# Reading a nanobody interface with a bacterial cupin

The target is a bacterial cupin, a member of a protein family built around a small β-barrel; the sequence here may be a single domain of the protein. The nanobody's site on it consists mostly of β-strands, with a few neighbouring loop residues.

Target sequence: MAKSKVMIDNSRTRVTEWIFEPGEETGQHIHEYDYVVVPMEDGVLKIIDEDGSTTFSELKKGISYFKKKGVNHNVINNNKFPYSFIEIELK

Starting nanobody (VHH): QLQLVESGGGLVQPGGSLRLSCEASGFTEDFNGMYWYRQAPGKQRELVAFIASEGKTHYADSVKGRFTISRDNAKNTVYLQMNSLRPEDTAIYYCAKDHIYGGELVFYWGKGTPVTVSS

In silico complex, binder last:
Amino acid sequence: MAKSKVMIDNSRTRVTEWIFEPGEETGQHIHEYDYVVVPMEDGVLKIIDEDGSTTFSELKKGISYFKKKGVNHNVINNNKFPYSFIEIELK
Amino acid sequence: QLQLVESGGGLVQPGGSLRLSCEASGFTEDFNGMYWYRQAPGKQRELVAFIASEGKTHYADSVKGRFTISRDNAKNTVYLQMNSLRPEDTAIYYCAKDHIYGGELVFYWGKGTPVTVSS
């Protein structure tokens, strides 16, 4: 199970660091807000969609991206090393 | 500008082999992985294989041990070697790649290359 650490939570934003040992996962979840992902390492995430289909996302340290709310997935560290990213939710 | 061009599909007998190629152009990120997907008639498009920029590979269970994904970084080309082909491998095969466009992570698809496995 991935560990989460809330760094900021105010009326406008919630900033959370996600930390995964190899093979750890967030569990299935739905994003209630639009959000930005900031990878802290180069690496690969395995992603399980709501219907159980599997895909992968290769991330580059510091190369951020935006996602709209409503994403429903489970995110898994697919690396052989600890992995982390910052999630910035926009309320 | 951004292009994924597949080739190498065709008609083959069960037990035969094909090698698909996908050339990527116009993408600026060097370490994003490449994918092969397929879509059979009446079915949803499914992941077949993935190769990370660092060379790590993943396969759908249905093709593991029969298919091999590889890449030639100098040519920005990914390959799918398909061995021991079965009628259920009949599908349109698509090359795909993640790319950041307008700040969003977007999936780009090739046009597809048809593969028919028939006795």

Residues are numbered sequentially along each chain, without an antibody numbering scheme. Every structure and outcome comes from a predictive model, and none has been confirmed by experiment. Each design makes one swap in the binder and is compared with the parent sequence, meaning the best one so far.

## Design 1

Problem: How does p.Ser53Tyr, in CDR2, affect the starting nanobody?

Solution: The swap is predicted to be harmful. Binder Ser53 hydrogen-bonds to target Glu58 through both its backbone and its side chain, whereas the tyrosine variant cannot be placed reliably on the target. Tyrosine also has a hydroxyl, but probably holds it too far out to replace serine's.

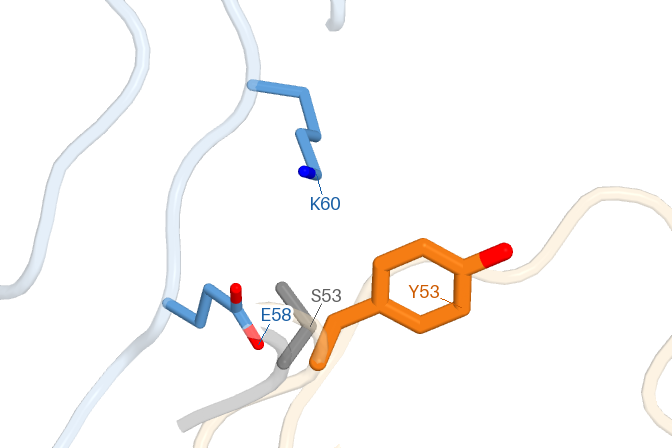
The p.Ser53Tyr swap beside target Glu58 and Lys60, with the old side chain gray, the new one orange and target residues blue. The close-ups each come from a single predicted structure, whose polar contacts are dashed; the discussion ignores those that don't recur across predictions.

## Design 2

Problem: What follows from p.Ala52His, one position earlier in CDR2?

Solution: This design is a poorer predicted binder. Binder Ala52 only grazes target Val44 and Glu58, and with histidine the model settles on no trustworthy complex. The ring may need more room than this spot offers.

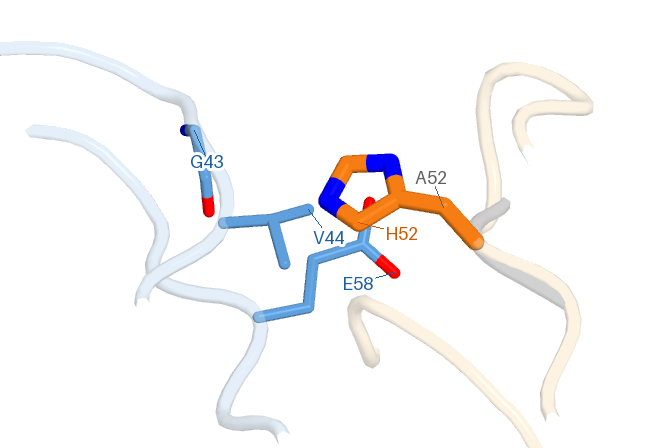
The p.Ala52His variant laid onto the parent's pose, with target Gly43, Val44 and Glu58.

## Design 3

Problem: In CDR1, p.Tyr35Glu trades an aromatic side chain for an acid. What is the effect?

Solution: The variant is predicted to bind more weakly. Binder Tyr35 rests against target Phe56 and hydrogen-bonds to its backbone; with glutamate, the binding arrangement is uncertain. A carboxylate has neither the ring nor the hydrogen-bond donor, so it plausibly fails at both jobs.

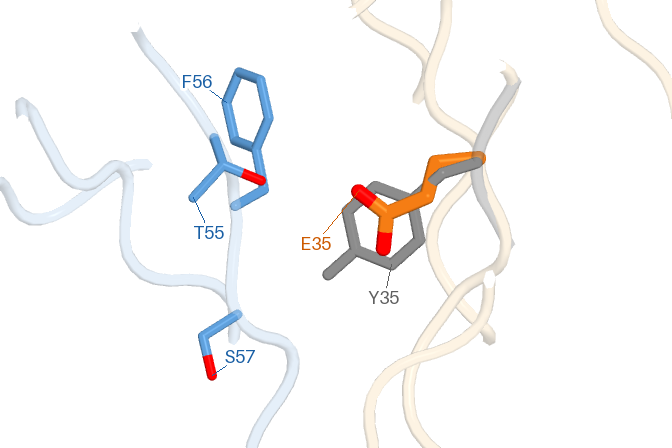
The p.Tyr35Glu variant overlaid on the parent's pose, with target Thr55, Phe56 and Ser57.

## Design 4

Problem: How does p.Phe50Met, an exchange of hydrophobic residues in CDR2, fare?

Solution: By the model, this design is less likely to bind. Binder Phe50 covers a nonpolar patch formed by target Val44 and Phe56, and the methionine variant has no dependable placement. A flexible chain may cover that patch less well than a flat, rigid ring.

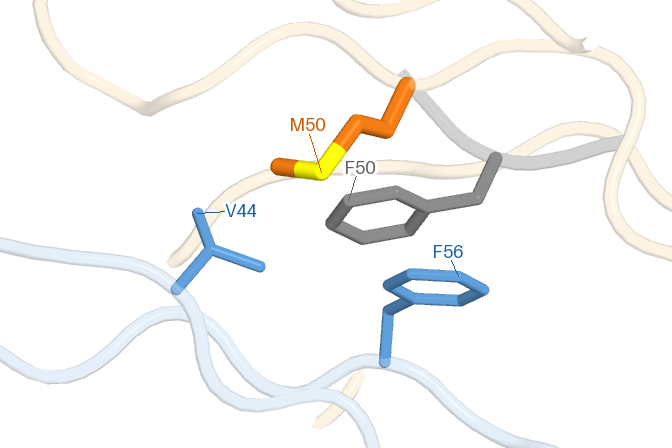
The p.Phe50Met swap with target Val44 and Phe56.

## Design 5

Problem: What happens when p.His58Glu puts an acid in the binder's CDR2?

Solution: The design is predicted to bind far more tightly and becomes the parent sequence. Like the histidine before it, binder Glu58 lies against target Phe56 and hydrogen-bonds to target Asn78, so the contacts alone do not explain the gain. A carboxylate might accept a stronger hydrogen bond from the asparagine amide. Note that both chains now have a Glu58.

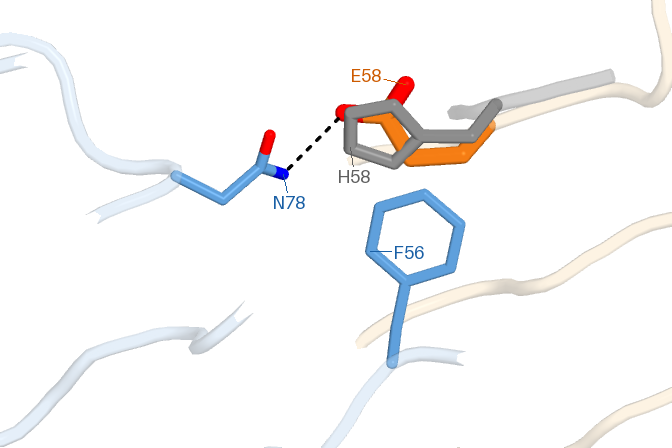
The binder's p.His58Glu swap with target Phe56 and Asn78.

## Design 6

Problem: What does the branched side chain of p.Phe50Ile do in CDR2?

Solution: It makes a poorer predicted binder. Binder Ile50 still touches target Phe56 but no longer reaches Val44. Elsewhere, binder Tyr37 and Lys56 lose their hydrogen bonds to target Thr55 and Asn78, respectively, and binder Glu58 leaves target Phe56. New hydrogen bonds from binder Tyr35, Tyr37 and Asp98 to the target strand spanning residues 56–58 do not compensate. The shorter side chain seems to shift the wider fit.

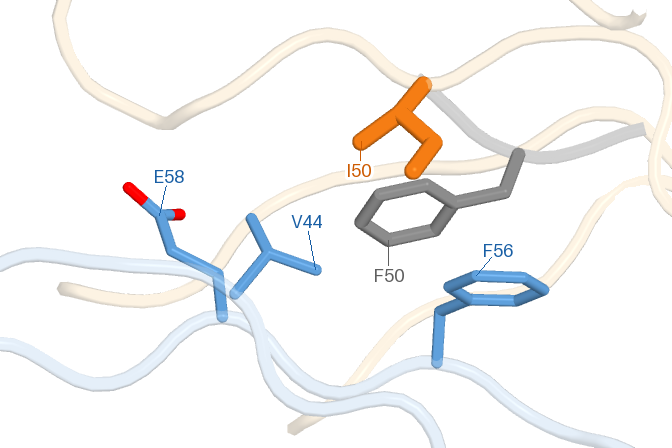
The p.Phe50Ile swap with target Val44, Phe56 and Glu58.

## Design 7

Problem: In CDR3, how does p.Gly103Leu compare with the parent sequence?

Solution: The swap is predicted to be very harmful. Binder Gly103 forms a backbone-to-backbone hydrogen bond with target Phe66, while leucine leaves the complex poorly defined. Glycine can adopt backbone angles that strain other residues, and the loop may rely on that freedom.

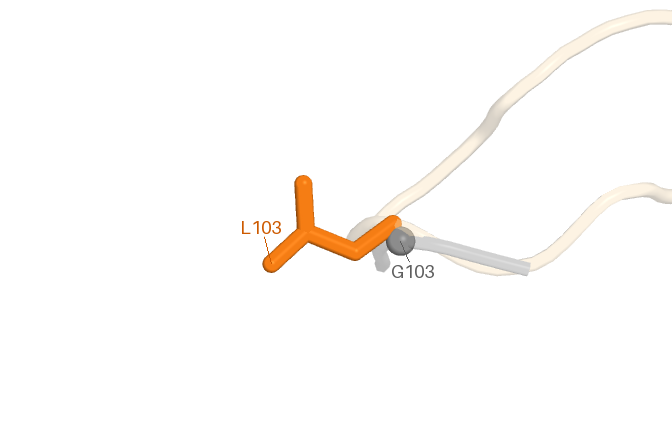
The p.Gly103Leu swap, with no target residue near enough to be drawn.

## Design 8

Problem: What is the effect of p.Glu58Val in the binder's CDR2?

Solution: Binding becomes far less likely, by the model. Binder Glu58 contacts target Phe56 and hydrogen-bonds to Asn78, and no convincing complex emerges with valine. Both histidine and glutamate can make that bond, so valine's lack of a polar group is a likely cause.

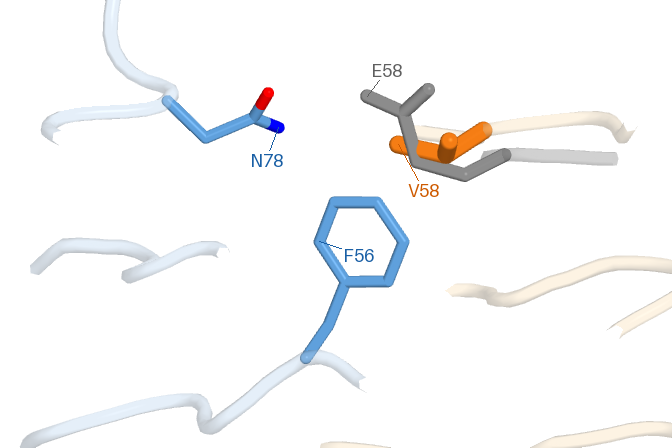
The binder's p.Glu58Val swap with target Phe56 and Asn78.

## Design 9

Problem: How does CDR3 respond to the aromatic ring of p.Gly103Tyr?

Solution: The design is predicted to bind more weakly. Binder Tyr103 keeps glycine's backbone hydrogen bond with target Phe66, so that contact does not account for the decline. Tyrosine costs less than the smaller leucine did, which suggests that loop conformation matters more than bulk alone.

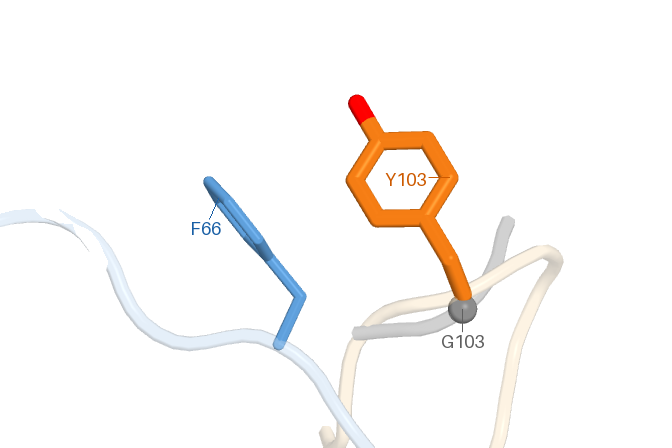
The p.Gly103Tyr swap with target Phe66.

## Design 10

Problem: With binder Glu58 in the parent sequence, what does p.Ala52His do in CDR2?

Solution: The result is a much poorer predicted binder. Alanine's faint contact with target Val44 and Glu58 again gives way to an uncertain complex. The gain at binder position 58 apparently does nothing to accommodate a ring here.

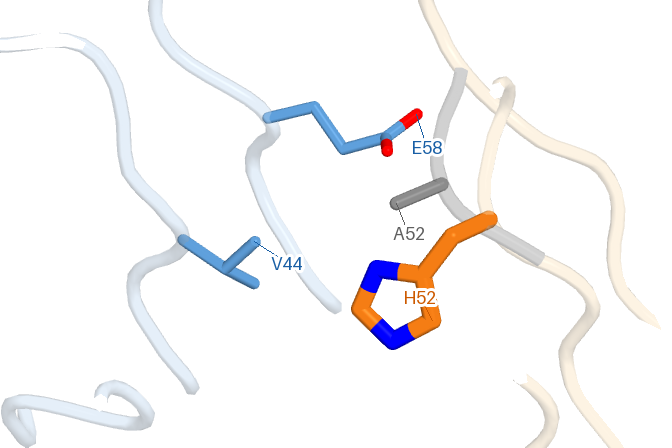
The p.Ala52His swap with target Val44 and Glu58.

## Design 11

Problem: What comes of adding a positive charge to CDR1 with p.Gly33Arg?

Solution: This swap is predicted to be severely harmful. The backbone of binder Gly33 hydrogen-bonds to target Glu58, and the arginine variant finds no reliable position on the target. Arginine could pair with that acid in principle, but with the backbone already so close, its long side chain probably has nowhere to go.

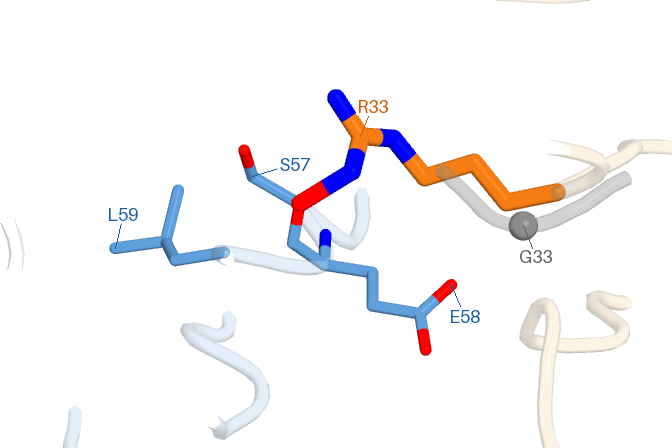
The p.Gly33Arg swap with target Ser57, Glu58 and Leu59.

## Design 12

Problem: What comes of adding a methyl group to CDR1 with p.Gly33Ala?

Solution: This swap is predicted to be helpful, and it joins the parent sequence. Binder Ala33 preserves the backbone hydrogen bond to target Glu58 and also nestles against that residue. Together with the arginine result, this suggests a small space that a methyl can fill.

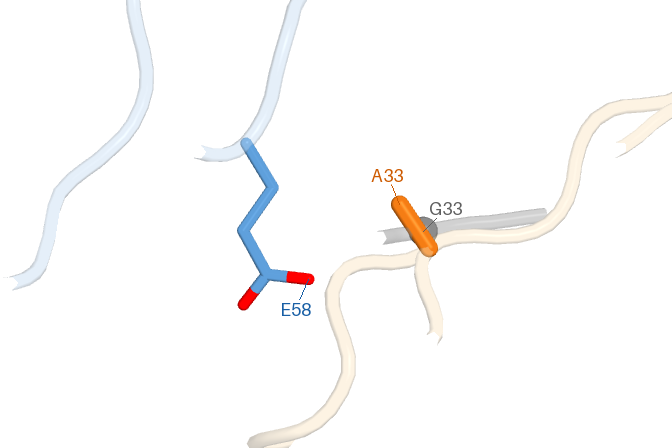
The p.Gly33Ala swap with target Glu58.

## Design 13

Problem: Next door in CDR1, how does p.Asn32Pro fare?

Solution: It gives a better predicted binder and is carried forward. Binder Asn32 hardly reaches target Glu58, whereas Pro32 sits against it, as binder Ala52 now does too. Binder Asp30 gains contact with target Ile63, and binder Phe31 gains target Tyr65 while losing Lys60. Binder Glu54 also ceases to lie near the like charge of target Asp42. Proline restricts the backbone and may hold CDR1 in a shape that suits the site.

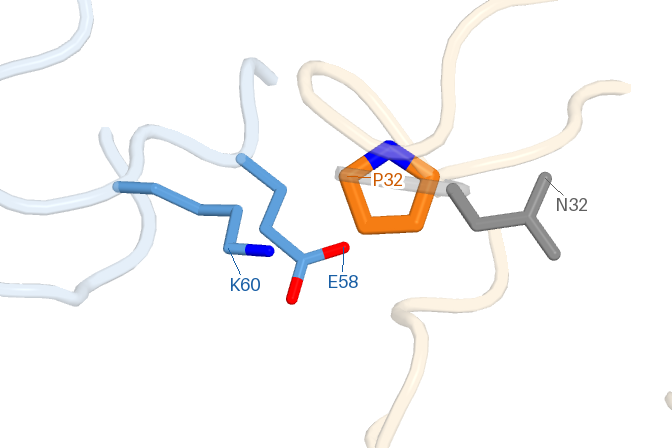
The p.Asn32Pro swap with target Glu58 and Lys60.

## Design 14

Problem: Now that CDR1 carries Pro32 and Ala33, what does p.Gly103Leu do in CDR3?

Solution: The variant is predicted to bind far more weakly. The backbone bond with target Phe66 survives, but binder Asp30 and Phe31 lose contact with target Ile63, and Phe31 also leaves target Tyr65. A new hydrogen bond from binder Ser53 to target Lys60 does not make up for it. Altering CDR3 appears to disturb how CDR1 is seated.

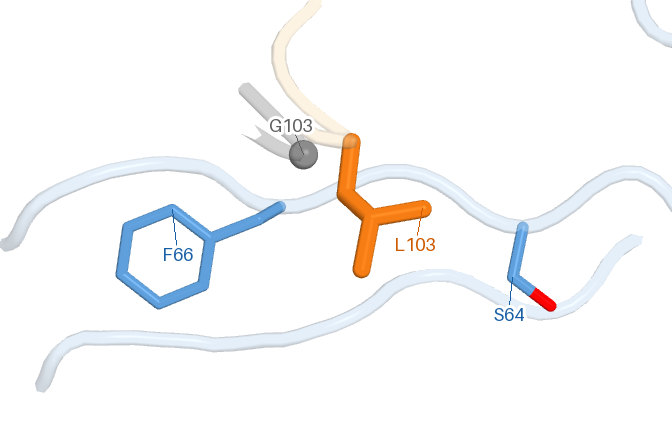
The p.Gly103Leu swap with target Ser64 and Phe66.

## Design 15

Problem: How does p.Phe50Leu, in CDR2, compare with the parent sequence?

Solution: By the model, it is much less likely to bind. Binder Leu50 retains target Phe56 but loses Val44. Binder Lys56 also leaves that valine, and binder Tyr37 loses its hydrogen bond to target Thr55, although CDR1 gains contacts with target Glu58 and Leu59. With methionine, isoleucine and leucine all falling short, the patch seems to need the aromatic ring's shape and reach.

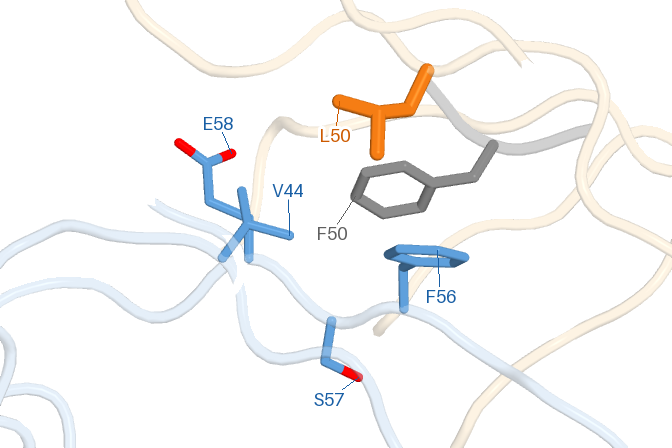
The p.Phe50Leu swap with target Val44, Phe56, Ser57 and Glu58.

## Design 16

Problem: What does the binder's CDR2 swap p.Glu58Val do alongside the two CDR1 changes?

Solution: It is again predicted to be highly harmful. Glutamate engages target Phe56 and Asn78, while valine leaves the model unsure where the nanobody sits. The revised CDR1 seemingly cannot stand in for a polar partner to target Asn78.

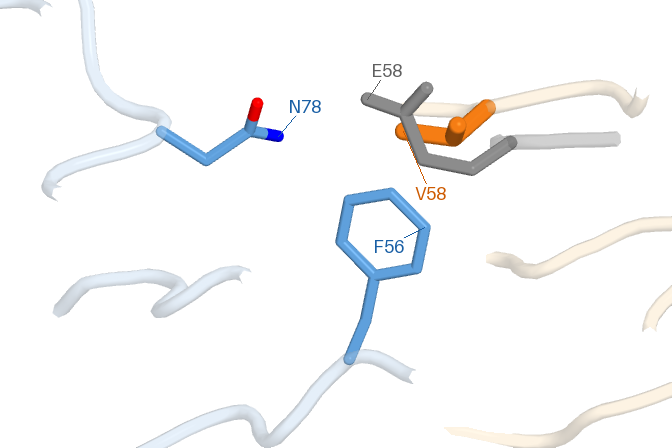
The binder's p.Glu58Val swap beside target Phe56 and Asn78.

## Design 17

Problem: What is the effect of p.Ala52Asn, which places an amide in CDR2?

Solution: The swap is predicted to be harmless but offers no clear gain, so the parent sequence stays. Binder Ala52 contacts target Glu58; Asn52 reaches target Val44 as well, while binder Lys56 loses its own contact with that valine. These changes may cancel. The position apparently accepts a modest increase in size, though not histidine's ring.

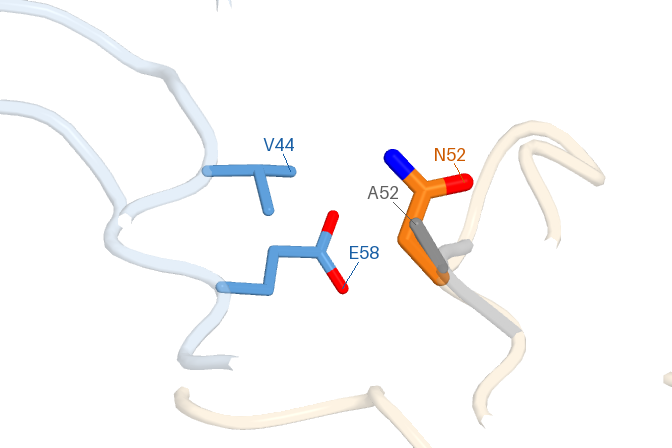
The p.Ala52Asn swap with target Val44 and Glu58.

## What this target wants from a binder

The best overall is Design 13, which combines p.His58Glu, p.Gly33Ala and p.Asn32Pro and is a far better predicted binder than the start. Its interface is modelled with confidence.

Final sequence: QLQLVESGGGLVQPGGSLRLSCEASGFTEDFPAMYWYRQAPGKQRELVAFIASEGKTEYADSVKGRFTISRDNAKNTVYLQMNSLRPEDTAIYYCAKDHIYGGELVFYWGKGTPVTVSS

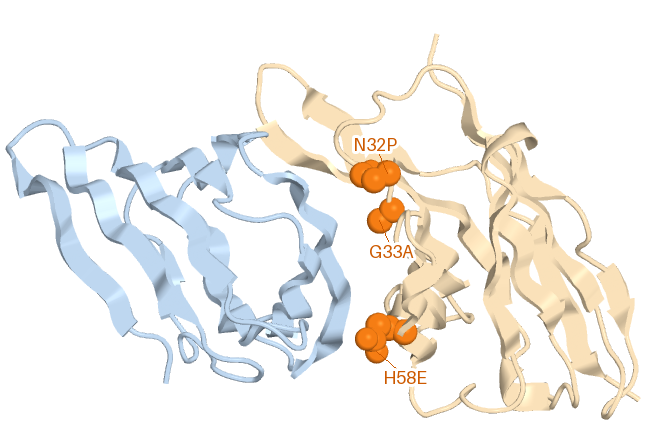
The whole final complex, with the target pale blue, the binder pale orange and side chains that differ from the start as orange spheres.

Around target Val44 and Phe56, the predictions favor aromatic cover from binder Phe50 and Tyr35. Framework residues join in, with binder Leu47 against target Phe56 and binder Tyr37 hydrogen-bonded to target Thr55. Beside this patch, target Asn78 appears to want a polar partner at binder position 58, where glutamate is the best of the residues tried.

Around target Glu58, the predictions favor compact binder residues: proline at 32, alanine at 33, alanine or asparagine at 52, and a hydrogen-bonding serine at 53.

Along target residues 65–68, they favor glycine at binder position 103, whose backbone pairs with target Phe66. In the final model, binder Leu105 also bonds to that backbone and leans on target Tyr65, and binder Glu104 forms a salt bridge with target Lys68, although neither binder position is varied here.

The predictions argue against large side chains at binder positions 33 and 53, histidine at 52, aliphatic or methionine replacements at 50, glutamate at 35, valine at 58, and leucine or tyrosine at 103.